# Fitting a minibinder to prephenate dehydratase

An exposed strand edge beside a hydrophobic patch poses a double chemical problem: backbone groups need hydrogen-bond partners, while nearby nonpolar side chains need cover from water. Here that surface belongs to the prephenate dehydratase domain of Lactococcus lactis subsp. cremoris prephenate dehydratase, and a 63-residue minibinder meets it with a helix and a strand.

Target sequence: KIAYLGPRGSFCSVVAEAAFKSEELYSYATILDVIEAYNEGECDFALVPIENSTEGTVNMSIDKIFHDSNAKVVAEFVLPISQNLLAVSKEQKIEHIYSHPQALAQTRVYLRKFYPQAQVEITESTSAAAEFVKNNPDLPAAAVANSFAAKMYDLEFIAENIQDLAGNSTRFWLLGK

Starting binder: GKARRRRERRRMARILLAIARELGNEPTFRRPAFIEVDARGTRYLIKKFLIGPIIVYLILQLN

Here is the predicted structure of the unmutated complex.
Amino acid sequence: KIAYLGPRGSFCSVVAEAAFKSEELYSYATILDVIEAYNEGECDFALVPIENSTEGTVNMSIDKIFHDSNAKVVAEFVLPISQNLLAVSKEQKIEHIYSHPQALAQTRVYLRKFYPQAQVEITESTSAAAEFVKNNPDLPAAAVANSFAAKMYDLEFIAENIQDLAGNSTRFWLLGK
Amino acid sequence: GKARRRRERRRMARILLAIARELGNEPTFRRPAFIEVDARGTRYLIKKFLIGPIIVYLILQLN
């Protein structure tokens, strides 16, 4: 049993589903809940984010691991971040750009340089932004999300890999015995 | 207790630094495995492989 930080579609879920084909995967709402699932024996392993290369180490994960747990790091997973500008068509006018605050922060230089007039709009996830753009094809909108979201919602790539730092990645630890 | 947790933090910090150094210096697979030793002399074999776009560093304690 593998605990991971949800929701489905998050970077953590992508890693969990790609790496653990045969295991039961359980989604939890917070990093603390994921770690507690391991500590209390609900799950045999816990997959937690520990680093985003733009923001450095995710402090909450490290603090919790070392403060409240006897878990060991048994593996590290590194997922290169790919943020893309997605719209319903390549001809779409883009006056509003939707995404999660983290994705918007990771692409700020690009968006300011190439879309300085567009309004940035906050969504609860990059997947939610992609879904919104798909469901509102007449709006002059784009989403910032990964290629999985583009495939899921059949969106066109306006620009690929617009993240500010080359080699941006998210690091995850698999915690266990 | 607190002493055990501080000790585990120091051990993990060295392993994490080794992985971060390897990621920054050799993101390709020219070096698919390496050995790291923590402050207490515990030896770890760190194996690097891919699952799709995901880079995996598997940490195996040797002694």

All structures and binding changes here are computed, and none is measured in a laboratory. Each mutant is made from the running best, initially the starting binder. Residues belong to the binder unless marked as the target's.

## 1. E8T, I19A, I55R

In the helix, Glu8 grazes target Phe66 and Ile19 touches target Glu76; in the strand, Ile55 pairs backbones with target Val78. How is this mutant expected to compare with the start?

Binding is likely improved, and it becomes the running best. The pose shifts: Thr8 meets target Phe45, Ala19 meets target Ala19, and Met12 reaches target Phe20 and Phe45, while Arg55 keeps the backbone bond. The reseated helix may explain the gain, though no mutation is isolated.

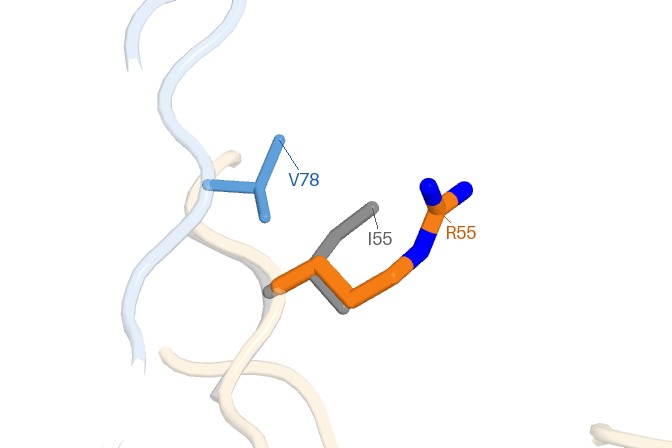
I55R beside target Val78, with the old side chain gray, the new one orange and the target blue. The close-ups each come from a single predicted structure, whose polar contacts are dashed; the text goes by what most predictions agree on, which may be fewer bonds.

## 2. R11Y, A19M, I59M

Arg11 has no steady partner, Ala19 touches target Ala19, and strand residue Ile59 lies along target Val73, Val74 and Ala75. Should these mutations go into affinity maturation?

No; they are predicted to undermine binding severely. No reliable pose emerges, so crowding by Met19 is only a guess.

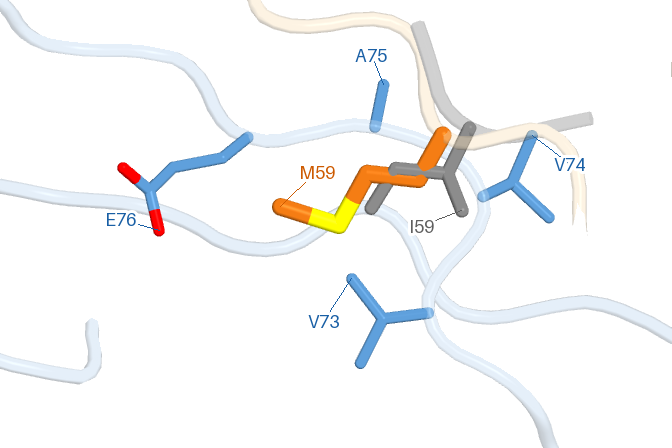
I59M near target Val73, Val74 and Ala75.

## 3. T8F, I51F, L58M

Thr8 rests on target Phe45, Ile51 in the neighbouring strand covers target Ala18 and Ala19, and Leu58 skims target Val74 and Ala75. Do these mutations reduce predicted affinity?

Yes, they reduce it. The binder cannot be placed with confidence; the added rings may be too bulky.

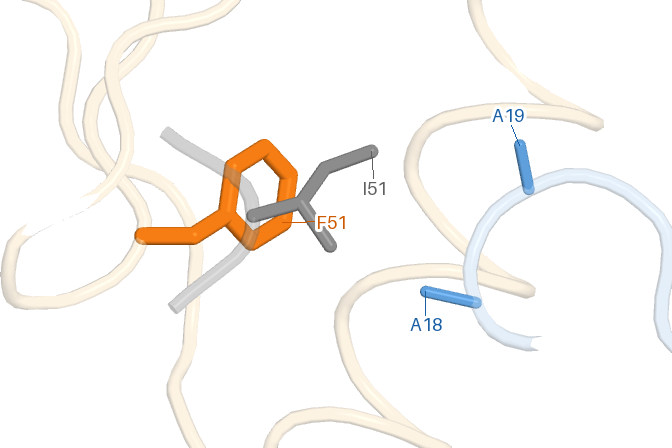
I51F beside target Ala18 and Ala19.

## 4. R5E, M12Y, I59S

Arg5 touches target Lys177, Met12 sits among target Phe20, Phe45, Val74 and Leu174, and Ile59 pairs with target Val74. Are these mutations likely to harm binding?

Yes, the predicted harm is large. Without a dependable pose, contacts cannot show which change is responsible.

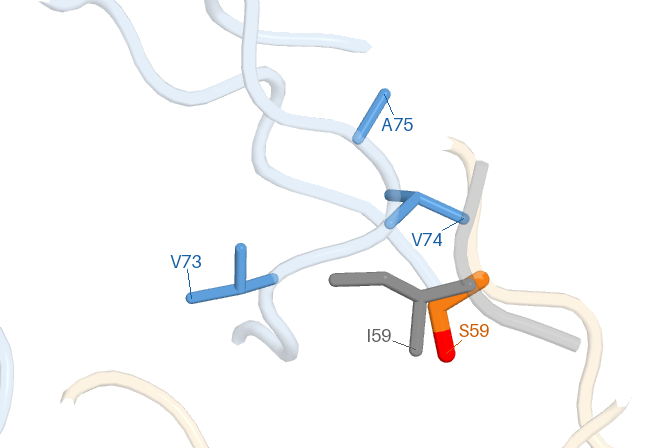
I59S near target Val73, Val74 and Ala75.

## 5. I54V

Strand residue Ile54 leans on target Val15 and Phe77. What is the predicted binding outcome?

No meaningful shift, so Ile54 stays. Valine keeps both partners, suggesting that the extra methyl group is dispensable.

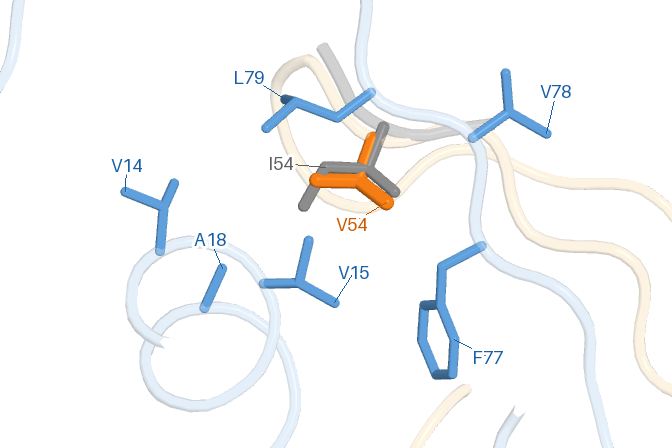
I54V beside target Val15 and Phe77.

## 6. R4E, L23H, Y57R

Helix residues Arg4 and Leu23 lack steady partners; Tyr57 pairs backbones with target Glu76 and touches target Val78. Does this mutant weaken or strengthen the modelled association?

It strengthens it and becomes the running best. Arg57 keeps the backbone bond and adds a salt bridge to target Glu76, His23 touches target Ala18, and Glu4 has no steady contact. Better charge matching may help, but the credit cannot be divided.

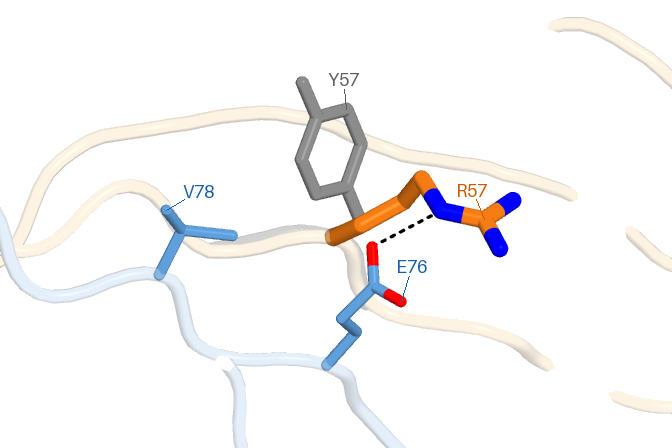
Y57R beside target Glu76 and Val78.

## 7. I59A

Ile59 shares a backbone hydrogen bond with target Val74. How is binding expected to compare with the running best?

It is likely comparable, and Ile59 stays. Alanine keeps that bond, which needs no particular side chain. Arg57 loses its salt bridge and His23 its contact with target Ala18, suggesting that neither is essential.

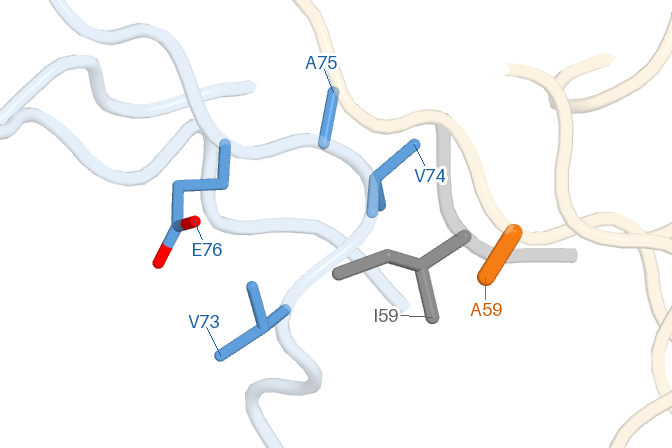
I59A near target Val74 and Ala75.

## 8. M12L

Met12 points from the helix toward target Phe20, Phe45 and Leu174. Should M12L go into affinity maturation?

Yes; it is predicted to boost binding, giving a new running best. Leu12 keeps those partners and adds target Val74. Its branched, less flexible side chain probably fits this hydrophobic pocket more snugly.

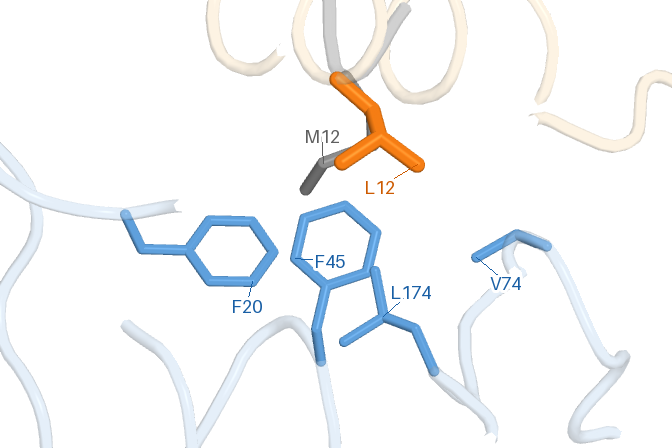
M12L among target Phe20, Phe45, Val74 and Leu174.

## 9. E22Q, V56L, R57G

Glu22 forms a salt bridge with target Lys21, Val56 touches target Phe77, and Arg57 engages target Glu76. Do these mutations reduce predicted affinity?

Yes, sharply, and no trustworthy pose remains. The mutations remove complementary charges, and flexible glycine may destabilize the strand.

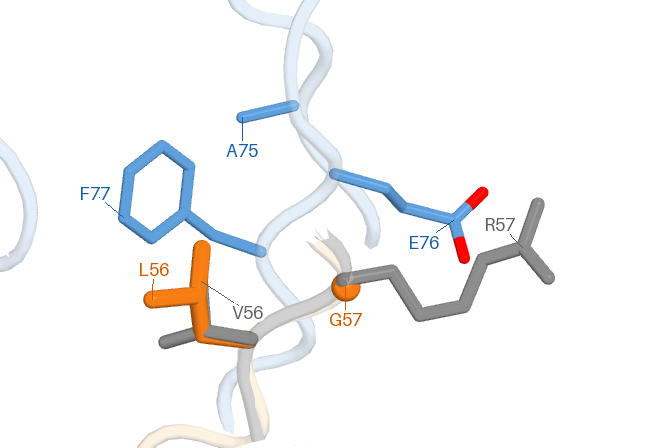
R57G and V56L near target Glu76 and Phe77.

## 10. I59N

Ile59 pairs backbones with target Val74 and lies against it and target Ala75. Is I59N likely to harm binding?

Yes, harm is expected. Asn59 keeps the pairing and adds a hydrogen bond to the backbone of target Val73, but leaves target Ala75. Arg57 loses its salt bridge, and Arg40 approaches the like-charged target Lys72. Since alanine is tolerated, the cost may lie in stripping water from a polar amide.

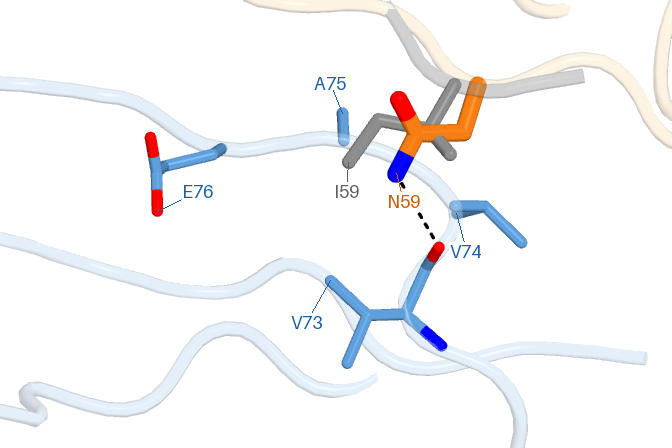
I59N near target Val73, Val74 and Ala75.

## 11. K2R, H23F, K48E

Lys2 and Lys48 make no lasting contact, and His23 only brushes target Ala18 and Phe148. What is the predicted binding outcome?

A reduction. Phe23 settles on target Phe148, while Arg2 and Glu48 stay unengaged. Arg55 loses its packing against target Val78 and Arg5 nears target Lys72, which may outweigh the aromatic contact.

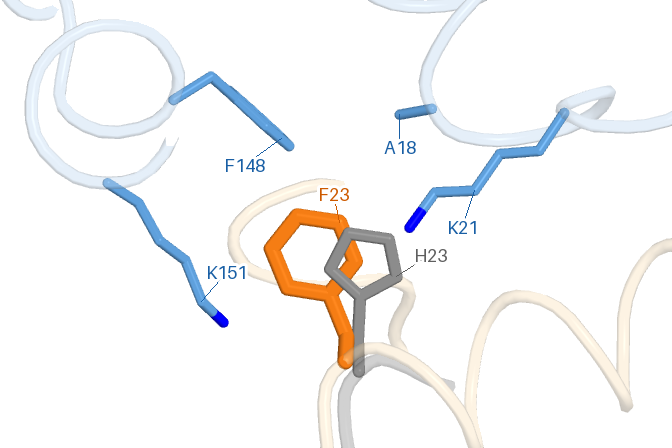
H23F near target Ala18 and Phe148.

## 12. R11Y, A19I, L58Y

Arg11 now forms salt bridges with target Glu23 and Asp44, Ala19 touches target Ala19, and Leu58 skims target Val74 and Ala75. Does this mutant weaken or strengthen the modelled association?

It weakens it greatly. Tyr58 reaches target Ala75, but Tyr11 and Ile19 lack steady partners, and the shifted pose takes Leu12 off target Phe20. Lost charge pairing and extra bulk at position 19 plausibly unseat the helix.

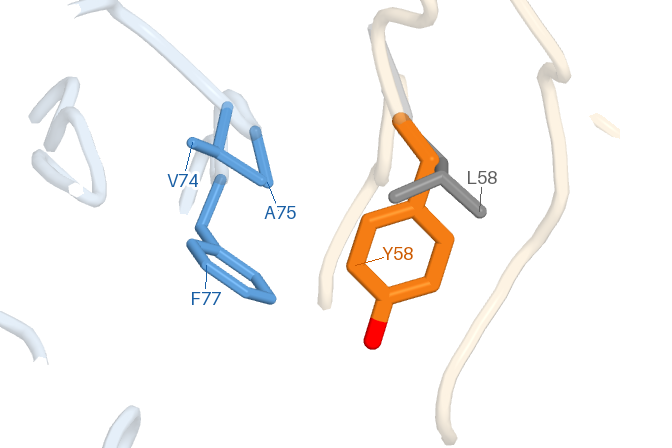
L58Y near target Val74, Ala75 and Phe77.

## 13. R11Y, I15K, L58F

Arg11 pairs with target Glu23 and Asp44, Ile15 covers target Phe20 and Glu23, and Leu58 grazes target Val74 and Ala75. How is binding expected to compare with the running best?

It is likely impaired. Tyr11 and Phe58 make only glancing contact. Lys15 bridges to target Glu24 but sits near the positive target Lys21, apparently a poor trade for the original packing and salt bridges.

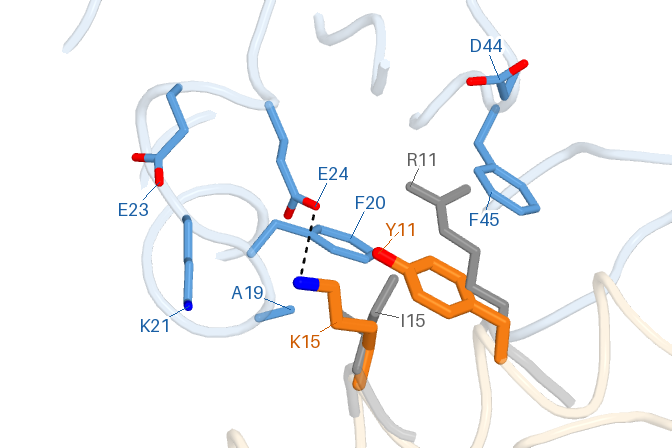
I15K and R11Y near target Phe20, Lys21, Glu23, Glu24 and Asp44.

## 14. E4R, R11H, A19I

Glu4 now pairs with target Lys177, Arg11 with target Glu23 and Asp44, and Ala19 touches target Ala19. Should these mutations go into affinity maturation?

No; predicted binding falls steeply. Arg4 faces a like charge in target Lys177, His11 touches target Asp44 and Phe45 without salt bridges, and Ile19 meets target Phe20 as Leu12 leaves it. Charge mismatch and crowding may both contribute.

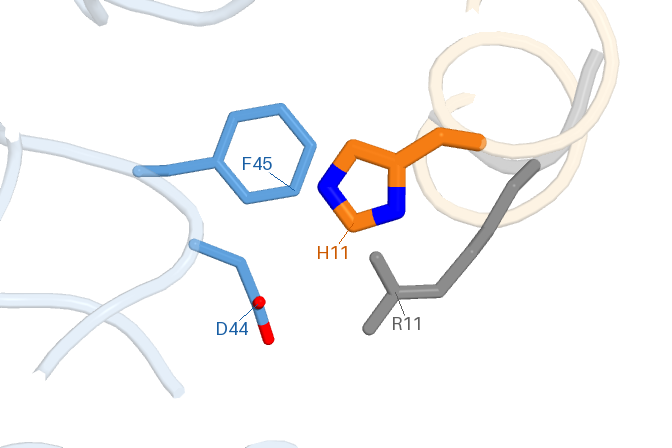
R11H near target Asp44 and Phe45, with the old binder laid onto the new pose.

## 15. L16I

Helix residue Leu16 contacts target Phe20 and Phe77. Does L16I reduce predicted affinity?

Yes, it reduces it. Ile16 keeps only target Phe77, and Leu12 loses target Phe45. The two side chains are isomers, so branching closer to the backbone probably spoils the fit.

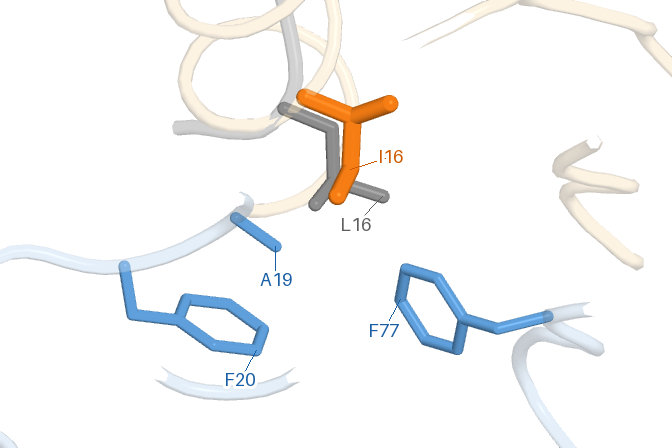
L16I near target Phe20 and Phe77.

## 16. R9H

Helix residue Arg9 hydrogen-bonds to the backbone of target Lys177. Is R9H likely to harm binding?

No, it is predicted to be neutral, and Arg9 stays. Histidine bonds to the same backbone, which may be all this position needs.

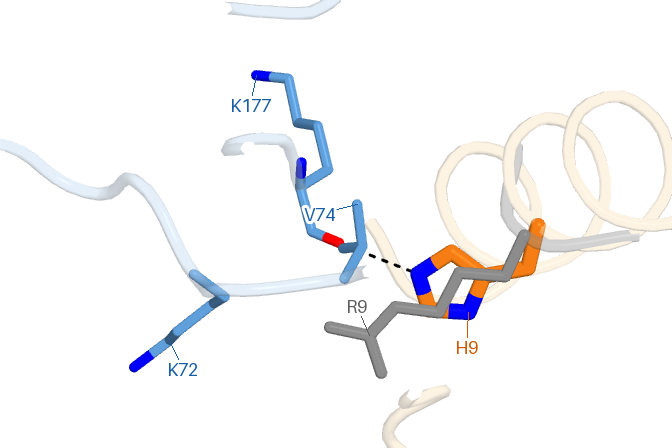
R9H near target Lys72, Val74 and Lys177.

## 17. R5E, R55Y, R57I

Arg5 touches target Lys177, while Arg55 and Arg57 engage target Val78 and Glu76, respectively. What is the predicted binding outcome?

A reduction. Glu5 still touches target Lys177 and the backbone bonds survive, but Tyr55 moves its packing to target Pro80 and Ile57 cannot form a salt bridge. That bridge is lost harmlessly in mutant 7, so it is unlikely to be the whole explanation.

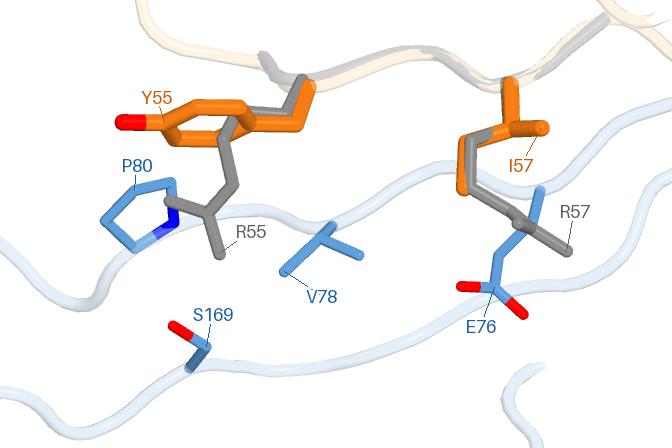
R55Y and R57I near target Glu76, Val78 and Pro80.

## 18. R5Y, R9Y, L12W

Arg5 and Arg9 contact target Lys177, and Leu12 fills the pocket of target Phe20, Phe45, Val74 and Leu174. Does this mutant weaken or strengthen the modelled association?

It does neither, so the running best stands. Trp12 keeps the pocket and reaches target Ile2, Tyr5 touches target Lys72, and Tyr9 lacks a steady partner. Ile15 and Leu16 lose target Phe20, perhaps offsetting the gains.

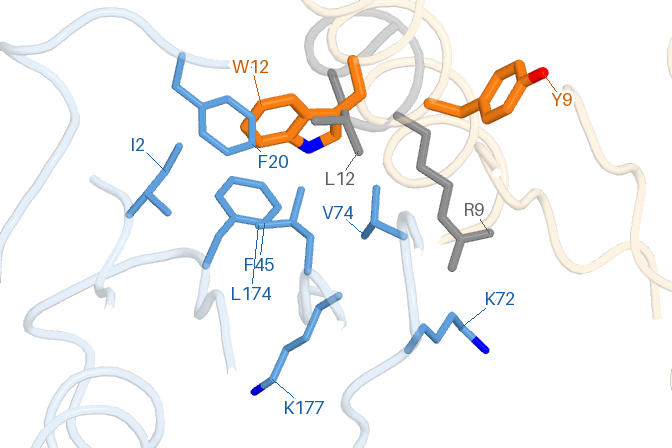
L12W and R9Y near target Ile2, Phe20, Phe45 and Lys177.

## 19. E4W, I15K, V56Y

Glu4 pairs with target Lys177, Ile15 covers target Phe20 and Glu23, and Val56 touches target Phe77. How is binding expected to compare with the running best?

It is likely much impaired, with no credible pose. Charge beside the hydrophobic patch, a lost salt bridge or crowding by tyrosine could each contribute.

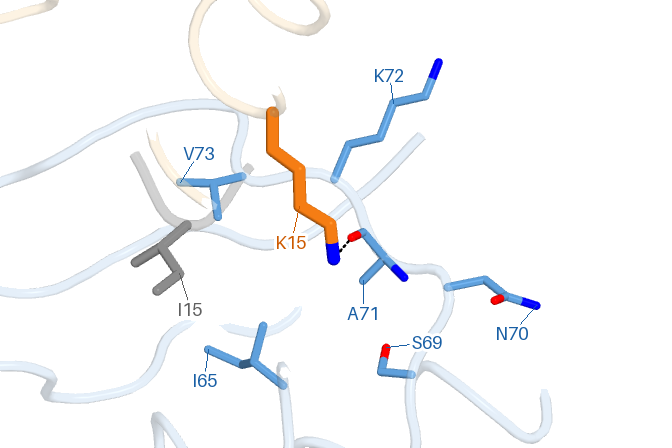
I15K near target Ile65, Ser69, Asn70 and Lys72, with the old binder laid onto the new pose.

## What this target wants

The overall best is mutant 8, carrying R4E, E8T, M12L, I19A, L23H, I55R and Y57R. It is predicted to bind far better than the start, with moderate confidence in its interface.

Final sequence: GKAERRRTRRRLARILLAAAREHGNEPTFRRPAFIEVDARGTRYLIKKFLIGPIRVRLILQLN

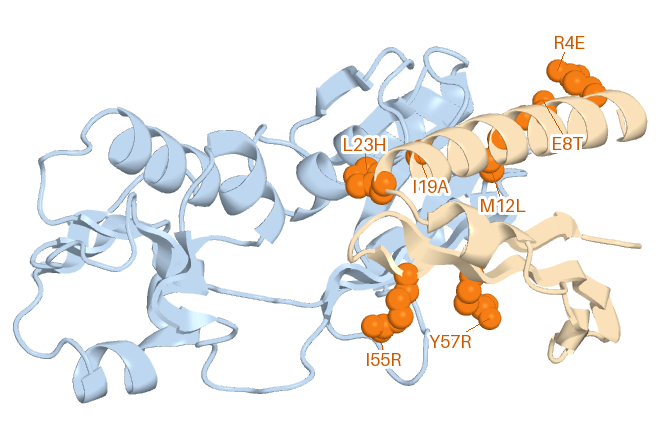
The final complex, with the target pale blue, the binder pale orange and side chains that differ from the start as orange spheres.

The predictions favor a strand whose positions 55, 57 and 59 pair backbones with target Val78, Glu76 and Val74. Arginine suits 55 and 57, and isoleucine or alanine suits 59. Ile51 covers target Ala18 and Ala19, while Val56 and isoleucine or valine at 54 cover target Phe77.

On the helix, they favor leucine at 12 in the pocket around target Phe20 and Phe45, and leucine at 16 against target Phe20 and Phe77; single mutations support both. Combined mutations suggest keeping 8 and 19 small and 15 hydrophobic, with complementary charges at the rim: Glu4 for target Lys177, Arg11 for target Glu23 and Asp44, and Glu22 for target Lys21.

The predictions disfavor isoleucine at 16 and asparagine at 59. Less directly, they argue against bulk at 19 or 56, lysine at 15, glycine at 57 and replacing Arg11.